Side-chain replacements in a nanobody against a secreted protein from Actinomycetes

Target, a secreted protein from Actinomycetes (possibly a single domain of it): MVGALVTTIASPAFAGQNASVYCGLTKSDSVGTWNNCGYAQFLSNSIYGVGEELLVVTDLNDDGWSAAVQNYRYDMADPGPYLGIAGGINTDREYRLHMPEGTKIKFRVCPYKVNAGLYTSLCGPWVTGVA

Starting nanobody, numbered sequentially along the chain: QVQLQESGGGLVQPGGSLRLSCAASGSISGFLPVGWYRQAPGKQREQVATIFFGGFKLYADSVKGRFTISRDNAKNTVYLQMNSLKPEDTAVYYCNADYITDSGGLVDSWGQGTQVTVSS

Folding the sequences together gives this model.
Amino acid sequence: MVGALVTTIASPAFAGQNASVYCGLTKSDSVGTWNNCGYAQFLSNSIYGVGEELLVVTDLNDDGWSAAVQNYRYDMADPGPYLGIAGGINTDREYRLHMPEGTKIKFRVCPYKVNAGLYTSLCGPWVTGVA
Amino acid sequence: QVQLQESGGGLVQPGGSLRLSCAASGSISGFLPVGWYRQAPGKQREQVATIFFGGFKLYADSVKGRFTISRDNAKNTVYLQMNSLKPEDTAVYYCNADYITDSGGLVDSWGQGTQVTVSS
């Protein structure tokens, strides 16, 4: 399994489910590891409180492509997909979400360029978070 | 595998300060988000502060203005400066970090925790 991690924050059965995922680019980092296109994390019980979820996307590579988080919001009548974009070199972009408890978000990270859209063959895997 | 080690906990009086450190050992290319969490006896573990790779910081409302999270990438260490401590800050404090392994997998790690006790 490459590029996806699902974790639970806090202990009780209805605490929701955090999730994180990355997209890996094909280049090695000069420090001797992966040179990844981007990373995203869903925080089910964000520090803003219950029902105040957070989706953060981070651009990890300055190769002329941004990192985008493509997501489906199953708490909404039109679940999407929706797109969040890290706007800038080595930046995070956060989206504050308001989701009913137990509802789901499915997301992945892709390389993105304005004139080309998502580079879908290089997207990371889909992962699901629960509010 | 990356190992996280918390330090800096202890016993302090109300209004005092402590600085927690979370140091990584092992082979990593760097941290992605790093978070501080705390758990008091009989309570759920709660998020206290998180710093993301690009510098975005989150703080629980209960600690805003009192706690500051920071990162020293050269030392693979994240700090939590805790000022104006209150008895309700008493807990075991844990750090958690996401990282990408040399083989390209995404993994998270938790430290073993450090006790902070605020009492008069």

All structures and binding effects reported here were computed, and none was measured.

Trial 1. Predicted engagement of the target by the G30I variant intensified relative to the starting design. Binder G30, in CDR1, had made no persistent contact, whereas the isoleucine lay against target N36 and L60. Elsewhere, binder F56 gained a contact with target V56. The branched hydrocarbon side chain probably helped by covering nonpolar surface on target L60 that glycine could not reach. The variant became the template, the best design so far and the basis for the next replacement.

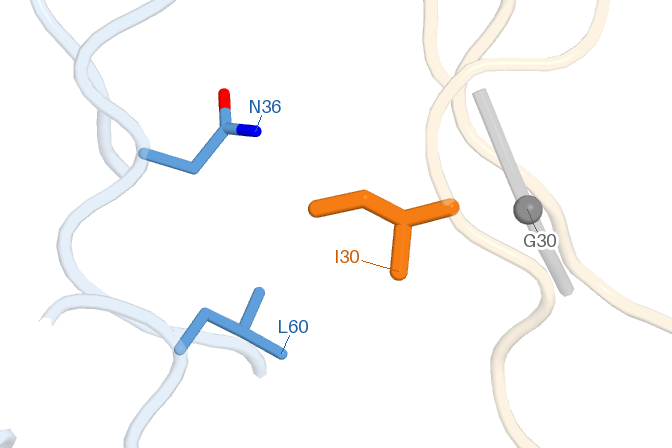
G30I beside target N36 and L60, with the old side chain in gray, the new one in orange and target residues in blue, as in all close-ups. In every panel, a dashed line is a polar contact in that particular model; the discussion ignores those that don't recur across predictions.

Trial 2. Against the template, S103G was predicted to leave binding about the same. Neither serine nor glycine at this CDR3 position held a lasting contact with the target, which suggested that the serine hydroxyl contributed little. The template was kept.

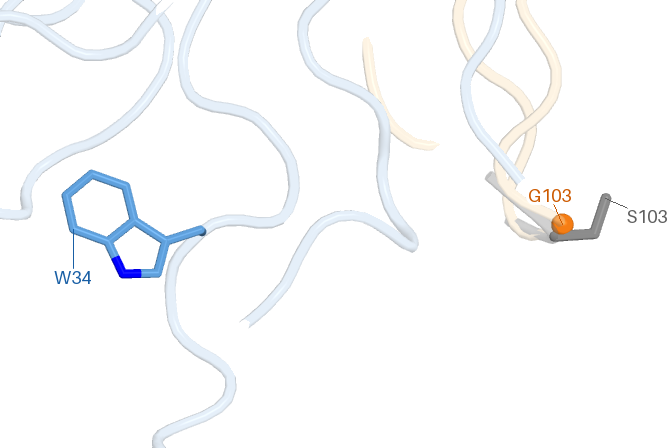
S103G, shown with target W34.

Trial 3. With F31L, the modelled association of the binder with the target seemed to improve. Neither the phenylalanine nor the leucine at this CDR1 position touched the target consistently, so the contacts did not explain the gain. An indirect effect on the loop, between the contacting binder residues I30 and L32, was possible but not demonstrated. F31L joined G30I in the template.

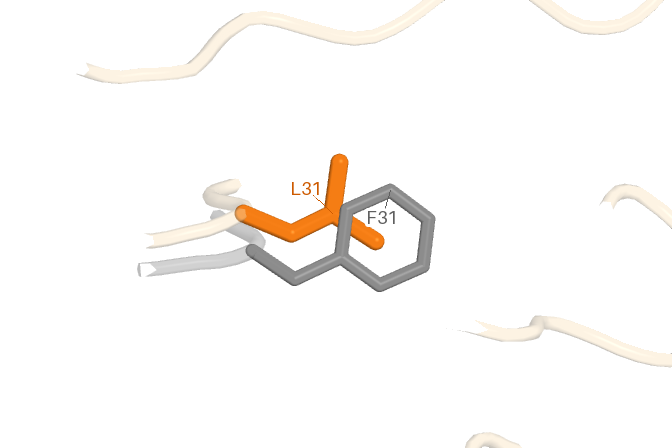
F31L, with no target residue near enough to be drawn.

Trial 4. Grafting L32Y+F53R onto the template greatly loosened its predicted grip on the target. In the template, binder L32 of CDR1 rested on target Y39 and L60, and binder F53 of CDR2 on target T58, L60 and N90. The variant could not be placed reliably on the target, so its contacts were unknown. A bulkier phenol and a charged guanidinium group may both have been poorly suited to the nonpolar packing around target L60, but their effects could not be separated. Neither was retained.

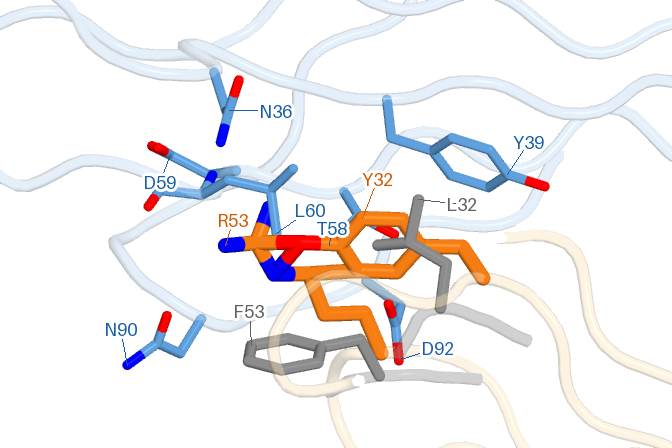
L32Y+F53R laid onto the template's pose, with target Y39, T58, L60 and N90 among the residues drawn.

Trial 5. When L58I was introduced, the computed verdict for binding was essentially no change. Binder L58, in CDR2, had touched target I47, Y48 and L54, while the isomeric isoleucine kept only the contact with L54. This hydrophobic patch apparently tolerated a differently branched side chain, even one that covered less of it. The template retained leucine.

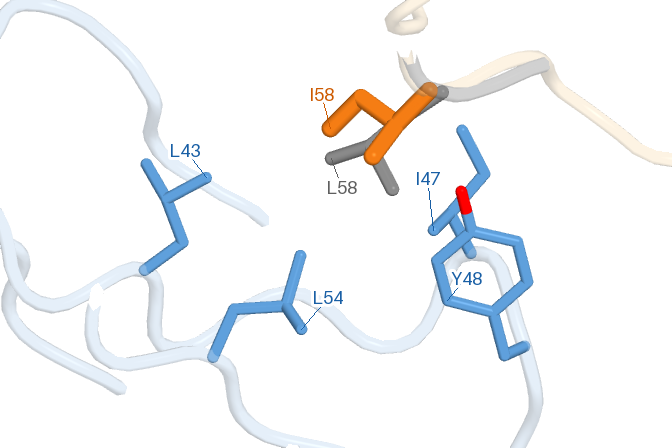
L58I beside target L43, I47, Y48 and L54.

Trial 6. Predicted engagement of the target by the G54D variant waned sharply. The backbone of binder G54, in CDR2, had formed a hydrogen bond to target D92, and the variant yielded no dependable binding pose. Aspartate would bring a carboxylate near an acidic target residue. It would also add a side chain where the loop may have needed the small size or backbone freedom of glycine. The replacement was discarded.

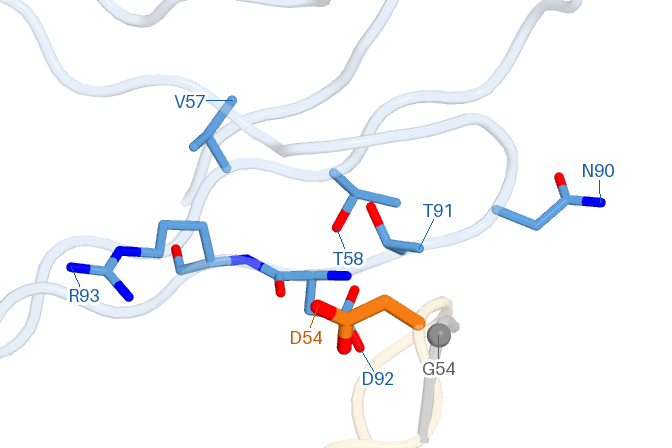
G54D laid onto the template's pose, with target T58, N90, T91 and D92 among the residues drawn.

Trial 7. Against the template, G54E was predicted to make a much poorer binder. Again no trustworthy pose emerged in place of the one in which the glycine backbone bonded to target D92. The longer, more flexible acid offered no rescue, consistent with either charge repulsion or intolerance of a side chain at this position. Glycine stayed in the template.

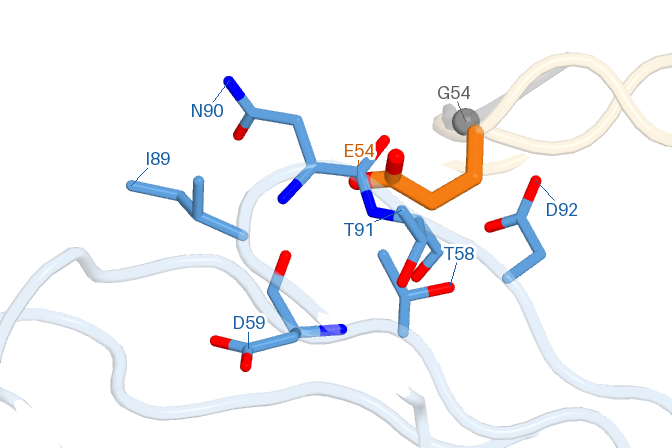
G54E laid onto the template's pose, with target T58, D59, N90 and D92 among the residues drawn.

Trial 8. With G54V+S103A, the modelled association seemed to deteriorate severely. In the template, binder G54 bonded to target D92, whereas binder S103 only grazed target L25. The variant had no well-defined pose. Because position 103 had already tolerated loss of its hydroxyl, valine was the likelier cause, although it was not tested alone. Valine is uncharged, so crowding or backbone strain fitted all three replacements of G54 better than repulsion alone. The template was unchanged.

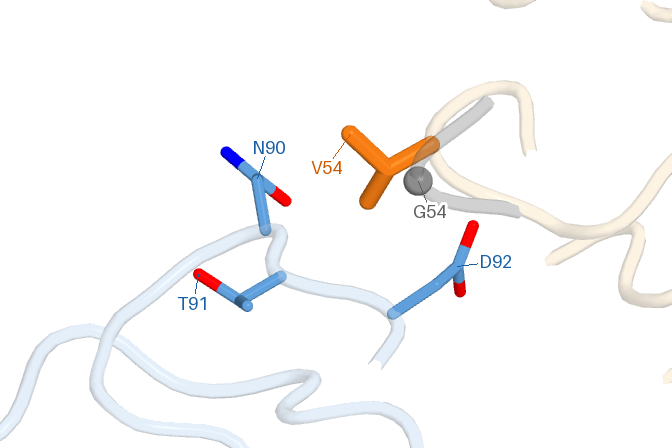
G54V beside target N90, T91 and D92.

Trial 9. Grafting F56Y+S103K onto the template left its predicted grip about the same. Like the phenylalanine before it, binder Y56 in CDR2 lay against target D92 and E94 and made a backbone hydrogen bond to D92. It also touched target V56, and binder F52 gained a contact with target Q41. Binder K103 lost the serine's marginal contact with target L25 and found no stable partner. The added contacts brought no evident benefit, and neither replacement was carried forward.

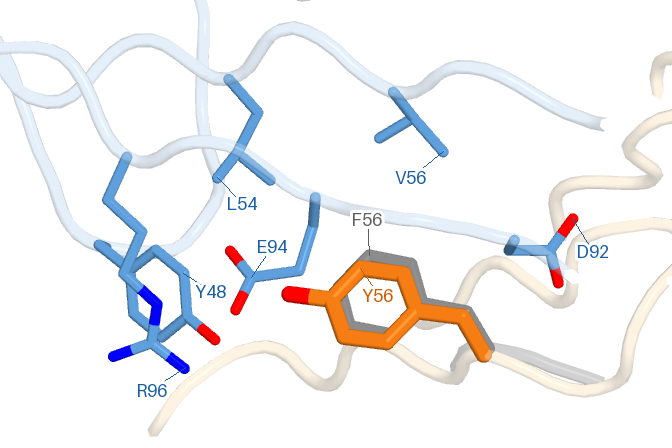
F56Y, with target Y48, V56, D92 and E94 among the residues drawn.

Trial 10. When Y59N+I100D was introduced, the computed verdict was severe impairment. Binder Y59, in CDR2, had only brushed target I47, while binder I100, in CDR3, had packed against target Y22. No credible pose was obtained for the variant. Exchanging a hydrocarbon for a carboxylate beside an aromatic ring could have been costly, but Y59 might also have supported the nanobody's own structure, and neither replacement was isolated. Both were dropped.

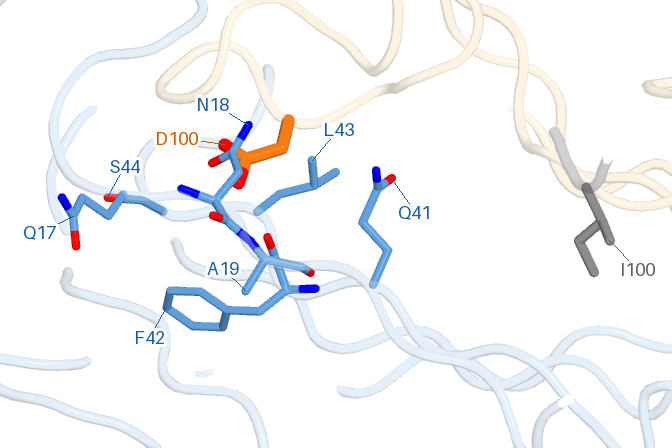
I100D in the variant laid onto the template's pose, with target Q17, N18, A19 and Q41 among the residues drawn.

Trial 11. Predicted engagement of the target by the F56Y variant persisted largely unchanged. The tyrosine preserved the phenylalanine's packing on target D92 and E94 and its backbone bond to D92, and it added a contact with target V56 and a hydrogen bond to target Y48. A bond at a solvent-accessible site may merely replace one to water, which could explain the lack of gain. Comparison with trial 9 also suggested that S103K had been roughly neutral. The template was kept.

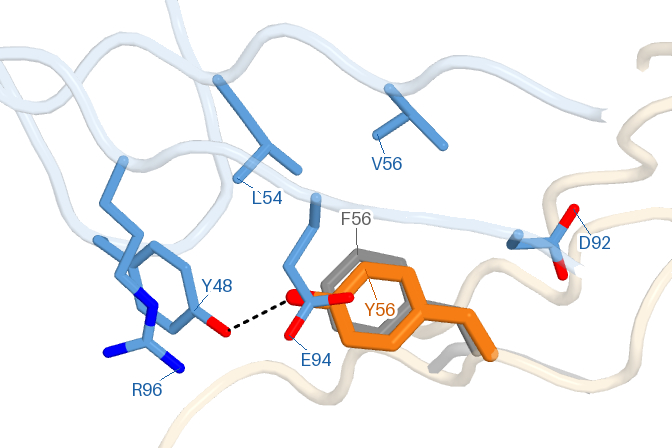
F56Y beside target Y48, L54, V56, D92, E94 and R96.

Trial 12. Against the template, G104V+L106V was predicted to give a far weaker binder. In CDR3, the backbone hydrogen bond from binder G104 to target Y22 disappeared, and V104 made no lasting contact. Binder L106 had spanned target S20, V21, Y22 and Y39, but the shorter valine reached only the tyrosines. Binder D98 also lost its hydrogen bond to target S20, and binder L58 its contact with target I47. The pair appeared to disturb the seating of CDR3 on this target strand, although the share of each replacement was unknown. Neither was adopted.

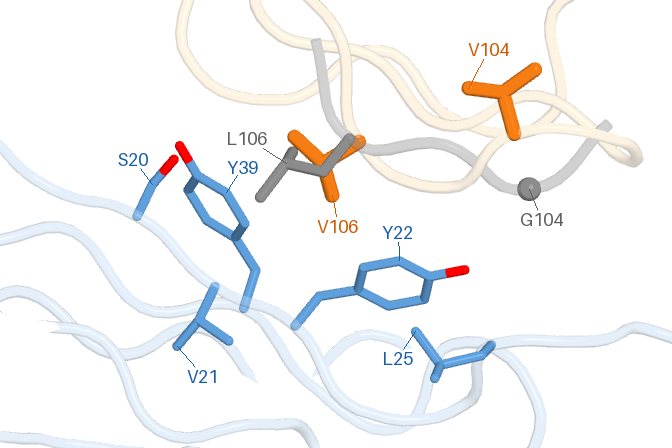
G104V+L106V beside target S20, V21, Y22, L25 and Y39.

Trial 13. With P33L+Y59W, the modelled association seemed to deteriorate greatly. Binder L33, in CDR1, kept the proline's contact with target Y39 and added one with target Q41. Binder W59, like the tyrosine, made only glancing contact with target I47. These contacts did not account for the decline. Loss of the proline's backbone constraint or poor accommodation of the larger indole were both possible, and the template was left as it stood.

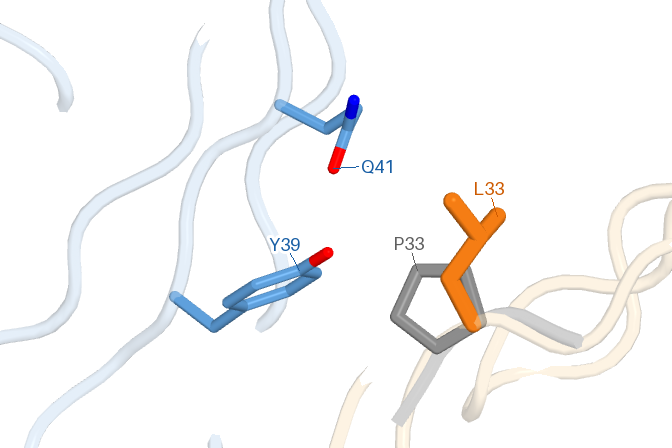
P33L beside target Y39 and Q41.

Trial 14. Grafting F52W+F56L onto the template greatly improved its predicted grip on the target. Binder F52, in CDR2, had packed only on target V56, whereas the tryptophan lay across target L54, V56 and D92 and formed a hydrogen bond to target Q41. Binder L56 preserved the packing on target D92 and E94 and the backbone bond to D92, and also touched target V56. Binder L58 lost its contact with target L54. The indole, with its broad face and NH donor, plausibly suited this mixed nonpolar and polar surface, and the smaller leucine may have made room for it. Neither replacement was tested alone, so the gain belonged to the pair, and both entered the template.

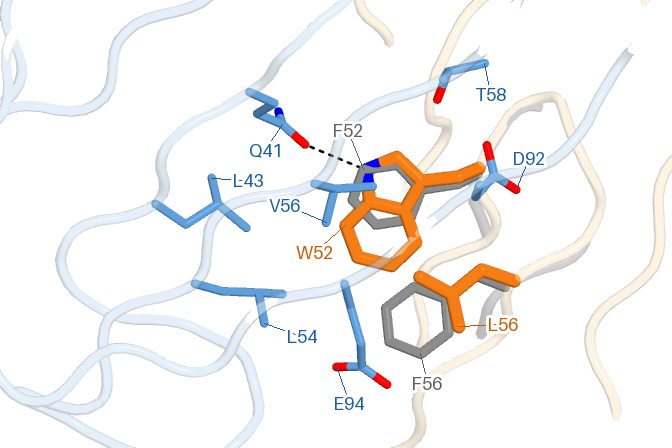
F52W+F56L, with target Q41, L54, V56, D92 and E94 among the residues drawn.

Trial 15. When L32M+I100P was introduced, the computed verdict was again severe impairment. Binder M32 touched target Y39 and L60, as the leucine had, and binder P100 kept the isoleucine's contact with target Y22 while adding one with target W34. The contacts therefore offered no explanation. Proline might have distorted CDR3, or the more flexible methionine might have fitted less snugly. The pair was not retained.

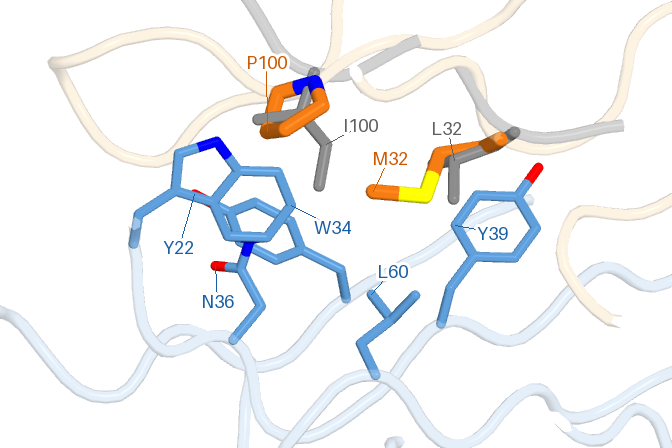
L32M+I100P beside target Y22, W34, N36, Y39 and L60.

The best design overall was that of trial 14, carrying G30I+F31L+F52W+F56L. It was predicted to bind far better than the starting nanobody, and its interface was modelled with confidence.

Final sequence: QVQLQESGGGLVQPGGSLRLSCAASGSISILLPVGWYRQAPGKQREQVATIWFGGLKLYADSVKGRFTISRDNAKNTVYLQMNSLKPEDTAVYYCNADYITDSGGLVDSWGQGTQVTVSS

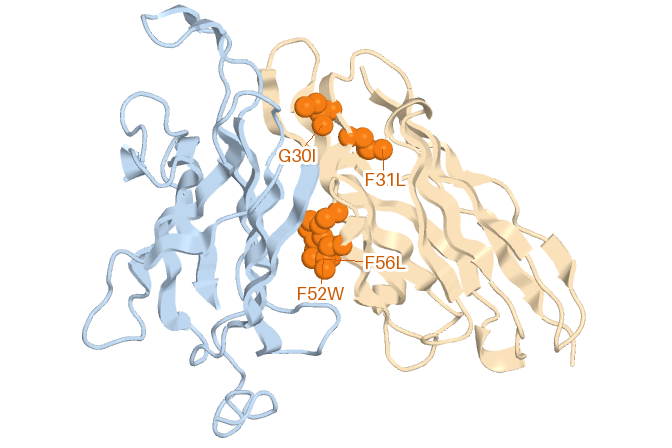
The final complex, with the target in pale blue, the binder in pale orange and side chains that differ from the start as orange spheres.

Overall, the predictions favored a binder that covered the target's strands and adjoining loops with hydrophobic side chains, anchored by hydrogen bonds. In CDR2, they favored tryptophan at binder position 52, bonded to target Q41, together with leucine at 56. Binder F53 covered target T58, L60 and N90, and the backbone of binder G54, G55 and L56 bonded to target D92. In CDR1, isoleucine was preferred to glycine at 30, beside target N36, and leucine to phenylalanine at 31, while binder L32 and P33 covered target Y39. In CDR3, binder D98 bonded to target S20 and Y39, and binder I100, G104 and L106 converged on target Y22. Binder framework residue Q47 bonded to the backbone of target N45 and I47, with leucine or isoleucine tolerated at binder position 58 near that loop. Binder position 103 showed little preference.

The predictions most clearly disfavored replacing binder G54, particularly with an acid. They also disfavored the paired replacements tried at binder positions 32 and 53, 59 and 100, 104 and 106, 33 and 59, and 32 and 100, without showing which member was responsible. Added contacts alone did not ensure better predicted binding.